# Shaping a minibinder against FlgC

The target is the bacterial flagellar basal-body rod protein FlgC.

Target sequence: MDRFSTLDAAASGMSANRMWLDIIAANMANAQTSVDPGEDGYRAQRPIFQAMVDEEMKVRGVTIDRFEQSQEDCRQEYIPGHKQADENGMVTFSNVNVMHEMADMLVAQRAFEANATVFESAKDGAMRLIQLLQA

Starting binder sequence: MLTEEQKEILIESAEAQLKLAKLLYKYFKKQIKASKKSGDEEALEEYKEKMKELADKQKKVVEKIVESLPDSEELQKIYKKFKKVYKKMMKLL

The two are predicted to dock like this:
């Protein structure tokens, strides 16, 4: 039983990076989300990565174990006419830092590109071997 | 030969790229418009540069995904939609 091949390992990395990009997108979509008084604002989600291991405890790939919320304070703005302003005229927004999300996006894109390159190379190598064995 | 799970991962990855491209376009369109209105030329150029960097990286990733499964009608459909969003972002430059 082969739980991990080079193609499977690269695919797991691409899947984990896809999930990371989904988190980045969700955070960016909520960058300007405001909430009712007394409620906590939207908090940026962060992935926690986990190694995928086989029965022999060898690392064969990566996945996302869970998401954690950023601990930074949510943004407060003085907008006394806002529907969601509290008694002091303050509105609570998310703690999403768009520049941080863009930096994460670049990291995630570079990691995805590396996994995709490995994936394509492994596919090509397998095809070349099949052709040699059939010759 | 790709398993069905591997093919699905490629398709989902392309969909994630498209979703993010649409959000980036919306964000940068707003920031570029605001920077032009305020006359802040330094901010305008910074937003254009960042947008191009992100969009070009996405384009490379989507192209690699398509290369991995070139016969997929679903991937070709997603790629076509992605190229439209990419063109919209390039028009903001």
């Amino acid at each position: 039983m082969d739980r991990f091949s080079t193609l499977d390992a690269a695919a797991s990395g691409m899947s984990a990076n896809r999930m990371w990009l989904d988190i980045i997108a969700a955070n960016m979509a909520n960058a300007q989300t405001s909430v009712d008084p007394g409620e906590d604002g939207y908090r940026a989600q962060r992935p926690i990565f986990q190694a995928m291991v086989d029965e022999e405890m060898k690392v064969r790939g990566v996945t996302i174990d869970r998401f954690e919320q950023s601990q930074e304070d949510c943004r407060q703005e003085y907008i006394p006419g806002h529907k969601q302003a509290d008694e002091n005229g303050m509105v609570t927004f998310s703690n999403v830092n768009v520049m941080h999300e863009m930096a994460d996006m670049l990291v995630a894109q570079r990691a995805f590109e590396a996994n995709a390159t490995v994936f394509e190379s492994a596919k090509d190598g397998a095809m070349r071997l099949i052709q040699l064995l059939q010759a | 030969m790709l398993t069905e799970e591997q093919k699905e991962i490629l398709i989902e990855s392309a969909e994630a790229q498209l979703k993010l491209a649409k959000l980036l376009y919306k964000y940068f369109k707003k920031q570029i418009k605001a920077s032009k209105k305020s006359g802040d030329e330094e901010a305008l150029e910074e937003y254009k540069e960042k947008m191009k960097e992100l969009a070009d990286k996405q384009k490379k990733v989507v192209e690699k995904i398509v290369e991995s499964l070139p016969d997929s009608e679903e991937l070709q459909k997603i790629y076509k939609k992605f190229k439209k969003v990419y063109k919209k972002m390039m028009k903001l430059l």

All complexes described here are computer models, and every binding outcome is a prediction drawn from them rather than a measurement.

## The core of the interface

The first mutant carries L10Q and L54F, and it ranks worse than the starting binder. Binder L10, on helix 1, lies against target M14, while binder L54, on helix 2, nestles among target M102, M105 and L106. The mutant cannot be placed on the target reliably, so its contacts are unknown. Either a polar amide or a bulky ring might disturb these oily sites. The starting binder remains the template, the best design so far and the basis for the next mutant.

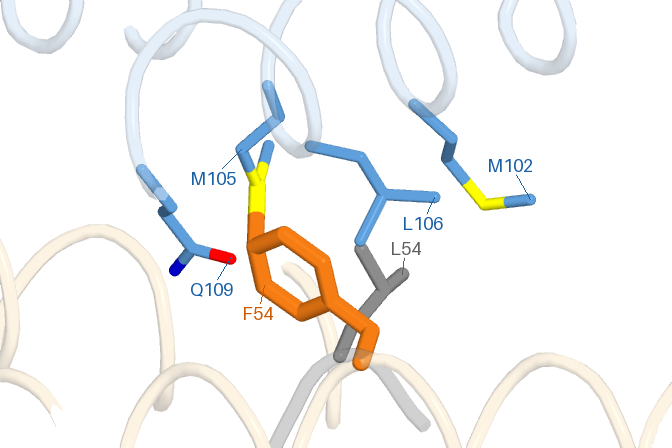
Binder L54F near target M102, M105, L106 and Q109, with the old side chain gray, the new one orange and target residues blue. The close-ups each come from a single predicted structure, whose polar contacts are dashed; the text follows the consensus of the predictions, so the two can differ.

Combining S13N, E15Q and K64M gives a predicted gain. On helix 1, serine 13 touches only target F112, whereas asparagine also reaches target R18 and hydrogen-bonds to the backbone of target M14. Binder position 15 makes no lasting contact in either form. On helix 2, M64 trades the lysine's contact with target A116 and hydrogen bond to target T117 for a place against target E113, which also gains a salt bridge from binder K60. The longer reach of asparagine is a plausible contributor, though no substitution is tested alone. All three enter the template.

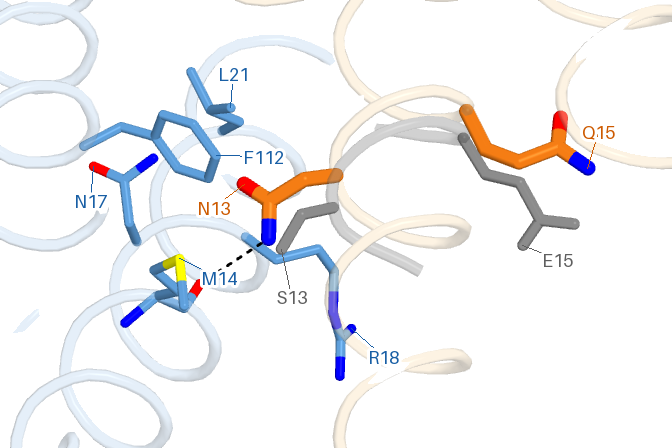
Binder S13N and E15Q, shown with target M14, N17, R18, L21 and F112.

With N13D and A16W, predicted affinity falls steeply. No dependable complex emerges, but the template suggests two explanations. Aspartate lacks the amide hydrogens that asparagine can offer to the backbone of target M14. Tryptophan, one turn along helix 1, may be too large for the spot where alanine meets target L21.

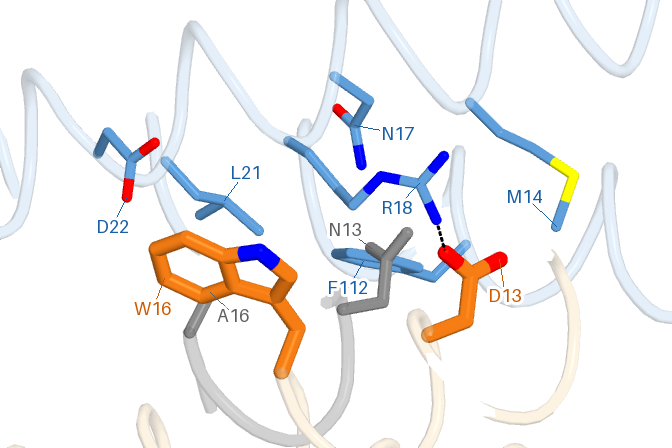
Binder N13D and A16W, shown with target M14, N17, R18, L21, D22 and F112.

The mutant bearing K19R, L54Y and I65T ranks far worse. Binder R19 exchanges the lysine's contact with target A25 for a salt bridge to target D22, and binder Y54 keeps the leucine's neighbors, target M102, M105 and L106. Binder T65, on helix 2, only grazes target F112, against which isoleucine sits firmly. Weaker packing there, or a hydroxyl in the oily site at position 54, may outweigh the new salt bridge.

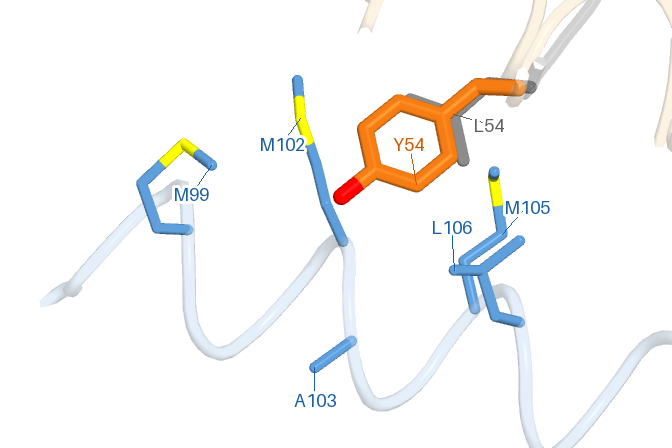
Binder L54Y, shown with target M99, M102, A103, M105 and L106.

## Helix 1 beside target L21, M28 and M105

L23F together with L24E produces a large predicted loss. In the template, binder L23 rests against target A25 and A29, and binder L24 lies among target M28, M102 and M105. The mutant's binding geometry is uncertain. Burying a carboxylate among methionines would be costly, and phenylalanine may also crowd the surface formed by the alanines.

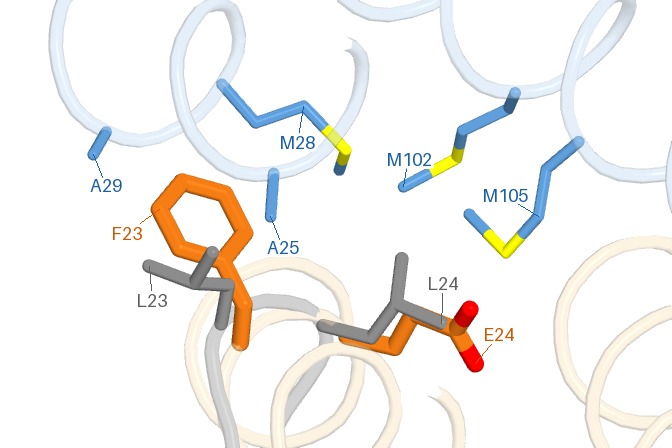
Binder L23F and L24E, shown with target A25, M28, A29, M102 and M105.

The pair A16H and Q58Y is computed to be strongly unfavorable. Binder A16 adjoins target L21, while binder Q58, on helix 2, just brushes target M105 and Q109. Both substitutions introduce rings, and the modeled complex is too uncertain to interpret. As with tryptophan, a lack of room at position 16 is one possibility, but the tyrosine could also be responsible.

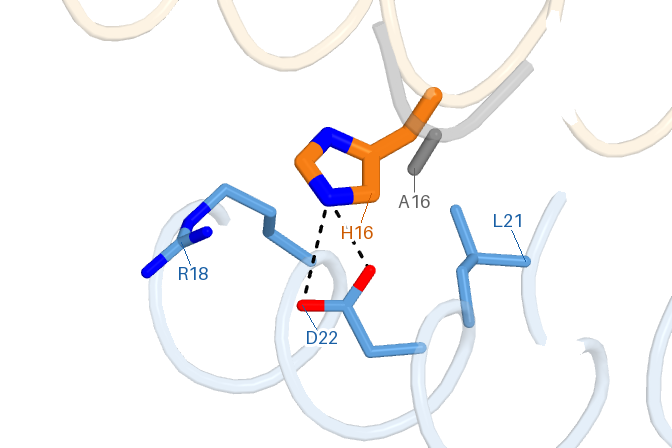
Binder A16H, shown with target R18, L21 and D22.

On its own, L24Q ranks worse. Glutamine keeps the leucine's contact with target M105 but loses target M28 and M102. New contacts from binder L23 to target M28 and from binder K50 to target M99 do not make up the difference. This methionine-lined site appears to prefer a hydrocarbon side chain, which also fits the result for the mutant containing L24E.

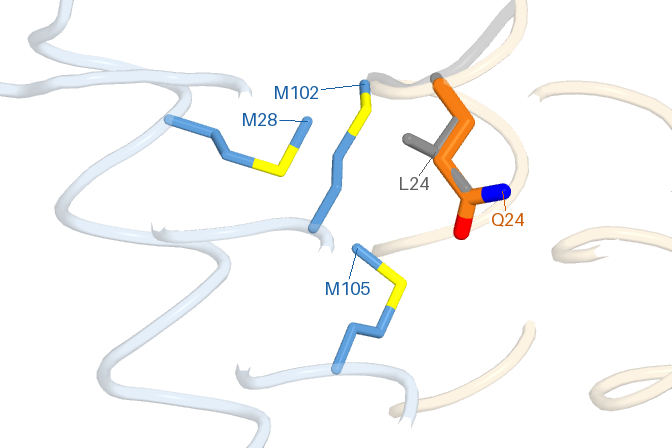
Binder L24Q, shown with target M28, M102 and M105.

Predicted affinity falls sharply with L10I, Q17L and E53R. In the template, binder L10 meets target M14, binder Q17 hydrogen-bonds to target Q109, and binder E53, on helix 2, touches target L106. The mutant has no trustworthy placement. Leucine cannot supply that hydrogen bond, but the altered branching at position 10 and the charge reversal at position 53 may matter too.

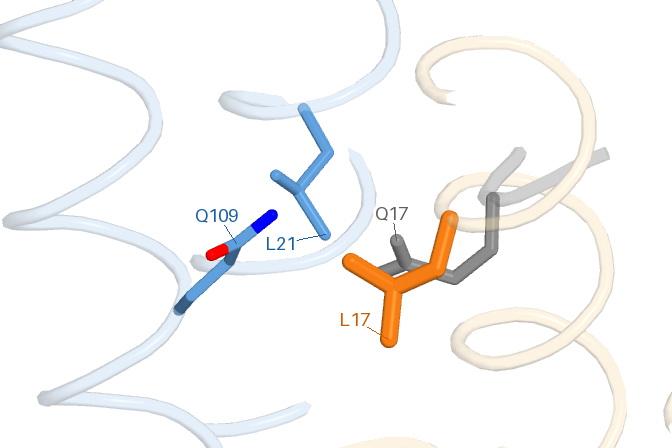
Binder Q17L, shown with target L21 and Q109.

A16E with L20Y ranks far worse. Binder A16 sits beside target L21, and binder L20 fills a nonpolar patch made of target L21, I24, A25 and M105. The modeling again leaves the complex unresolved. Both replacements are larger and more polar, so either could spoil a close fit. Every enlargement of A16 has accompanied a predicted loss, although always alongside another substitution.

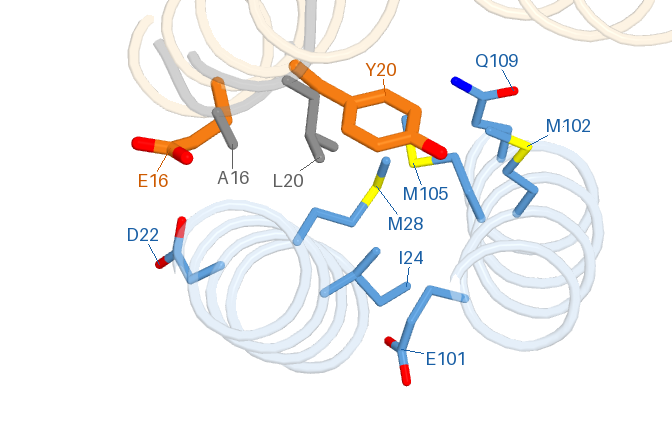
Binder L20Y and A16E, shown with target D22, I24, M28, E101, M102, M105 and Q109.

The single substitution L23V is computed to be favorable. Valine keeps the contact with target A29 and exchanges target A25 for M28. Along helix 1, binder A16 now reaches target R18, binder Q17 meets target L21, and binder Y27 touches target M28, while binder L20 loses target L21 and I24. The shorter side chain may let the helix settle into a better position, consistent with the poor ranking of the mutant containing the bulkier L23F. V23 joins the template.

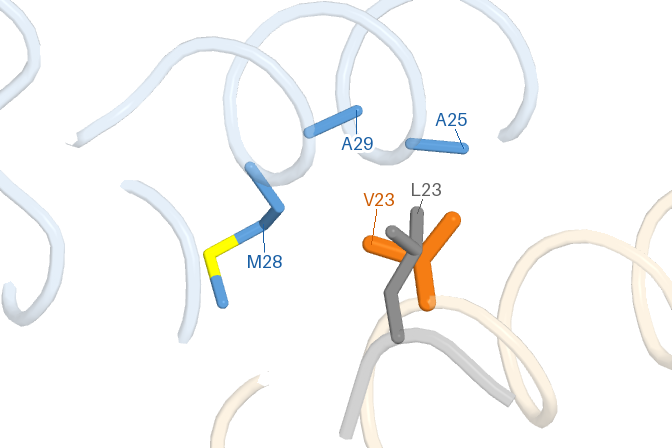
Binder L23V, shown with target A25, M28 and A29.

## The flanks near target F112 and M102

Making N13E and Y27Q together brings a large predicted loss. Binder E13 still touches target F112, but gives up target R18 and the hydrogen bond to the backbone of target M14. Further along helix 1, Q27 holds on to target M28 and hydrogen-bonds to its backbone, yet loses the tyrosine's contacts with target V98 and M102. Neighboring contacts shift too, with binder I9 leaving target M14 and binder Y47 reaching target M99. The new hydrogen bond seems a poor exchange for the asparagine's bond and the ring's broad surface.

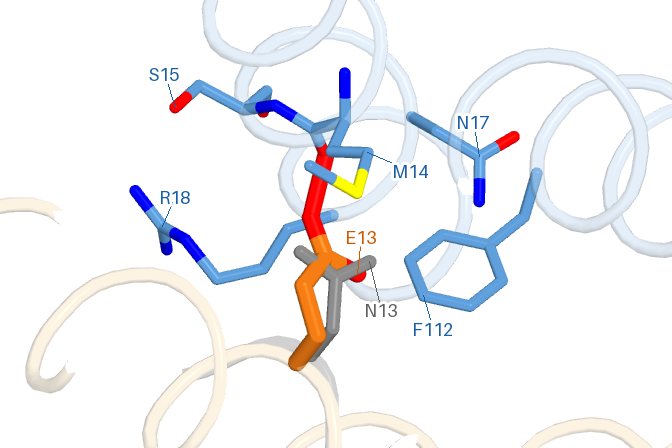
Binder N13E, shown with target M14, S15, N17, R18 and F112.

Predicted affinity rises with M1G and S68L. Binder position 1, in the opening loop, has no persistent target contact before or after. On helix 2, serine 68 hydrogen-bonds to target E120, whereas leucine lies against both that residue and target F119. Binder L10 also gains target F112 and F119, and binder N13 adds a hydrogen bond to target N17. A larger hydrophobic cluster around the phenylalanines is a likely explanation, though an effect of the glycine cannot be excluded. The template takes both substitutions.

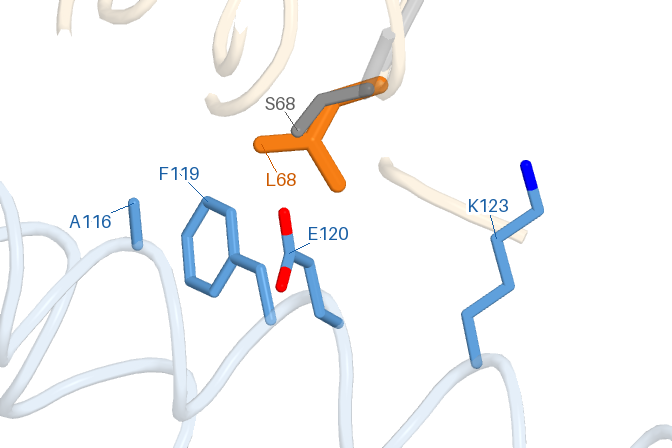
Binder S68L, shown with target A116, F119, E120 and K123.

A mutant with N13S, Y27Q and I65S ranks far worse. Binder S13 retains target F112 but loses target R18 and the hydrogen bonds to target M14 and N17. Binder Q27 again gives up target V98 and M102, this time hydrogen-bonding to target Q32 as well as the M28 backbone. Binder S65, like the earlier threonine, scarcely reaches target F112, and binder L10 also loses that ring. Small polar side chains probably leave it poorly covered, but the loss cannot be apportioned among the substitutions.

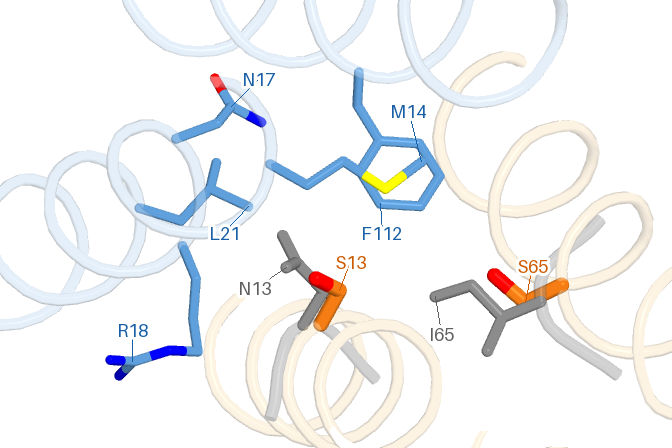
Binder N13S and I65S, shown with target M14, N17, R18, L21 and F112.

L54K alone is computed to be strongly unfavorable. Lysine touches target M102 and hydrogen-bonds to its backbone, but abandons target M105 and L106. The likely cost is lost hydrophobic packing and a charge placed near oily side chains. Since the mutants containing phenylalanine or tyrosine here also rank worse, the site may need leucine's shape as well as its nonpolar character.

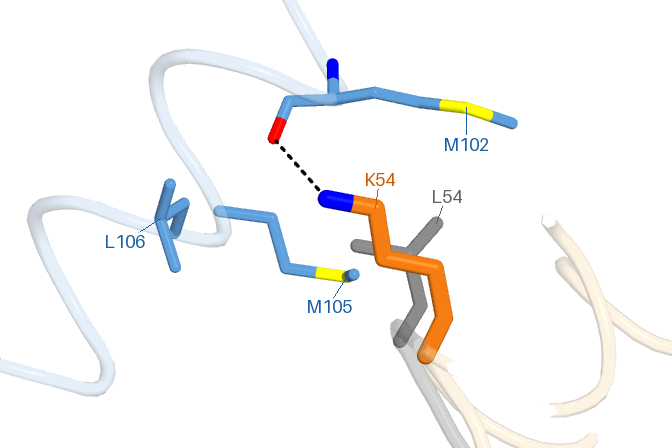
Binder L54K, shown with target M102, M105 and L106.

## Polar and aromatic positions of helix 1

With E12Q and Y27D, the predicted loss is large. Binder position 12 lies against target R18 as either glutamate or glutamine, although the amide gives up any charge attraction. Binder D27 keeps target M28 but loses V98 and M102, just as glutamine does. Binder N13 also loses its hydrogen bond to target N17, and binder V23 parts from target A29. The recurring pattern suggests that position 27 needs a broad, largely nonpolar side chain, though it is never changed alone.

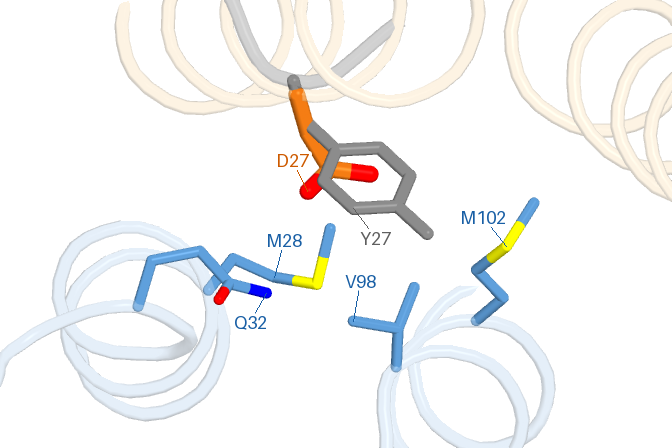
Binder Y27D, shown with target M28, Q32, V98 and M102.

Q17E leaves predicted affinity about the same. Glutamate preserves the hydrogen bond to target Q109 and touches target L21, while binder K57 loses its salt bridge to target E113. Either side chain can accept a hydrogen bond, unlike the leucine tried earlier, which may explain the tolerance. The template keeps Q17.

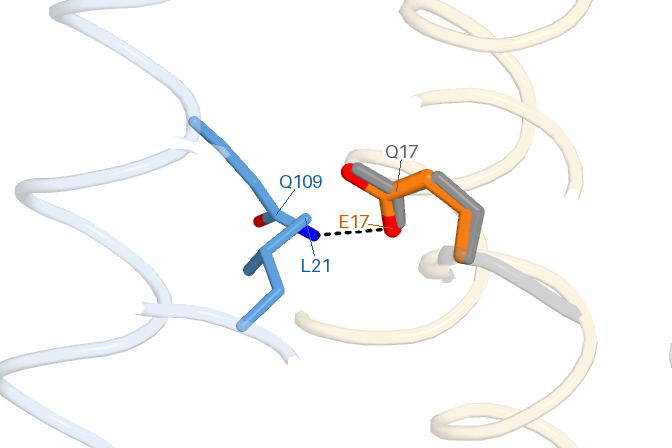
Binder Q17E, shown with target L21 and Q109.

## The interface as a whole

The best design carries M1G, S13N, E15Q, L23V, K64M and S68L. It ranks far better than the starting binder, and its interface is modeled with confidence.

Final binder sequence: GLTEEQKEILIENAQAQLKLAKVLYKYFKKQIKASKKSGDEEALEEYKEKMKELADKQKKVVEMIVELLPDSEELQKIYKKFKKVYKKMMKLL

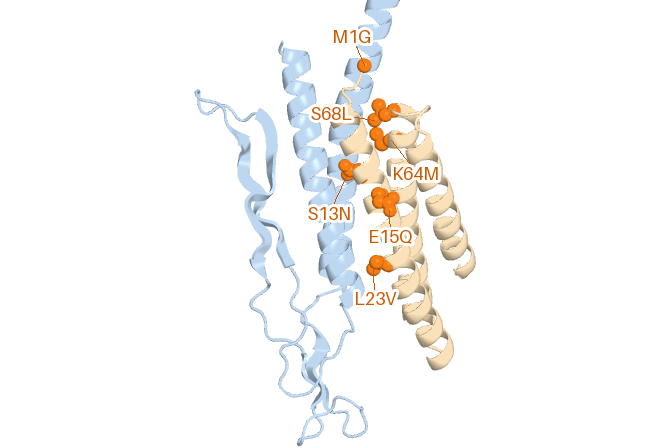
The final complex, with the target pale blue, the binder pale orange and side chains that differ from the start as orange spheres.

The predictions favor hydrophobic coverage of two parts of FlgC. Around target M28, V98, M102, M105 and L106, they favor binder L20, L24 and L54, a compact V23 and the ring of Y27. Single substitutions at positions 23, 24 and 54 give the firmest evidence. Around target M14, F112 and F119, they favor binder L10, I65 and L68, with M64 nearby, although these preferences come from combined substitutions.

Polar side chains are favored where they meet a suitable partner: asparagine at binder position 13 for target N17 and the M14 backbone, and glutamine or glutamate at position 17 for target Q109. The best model also pairs binder K57 and K60 with target E113.

The predictions argue against polar or charged replacements at binder positions 24 and 54. More tentatively, they discourage enlarging A16, placing rings at 20, 23 or 54, and putting smaller polar residues at 27 or 65. They favor preserving close nonpolar packing over trading it for an extra hydrogen bond or salt bridge.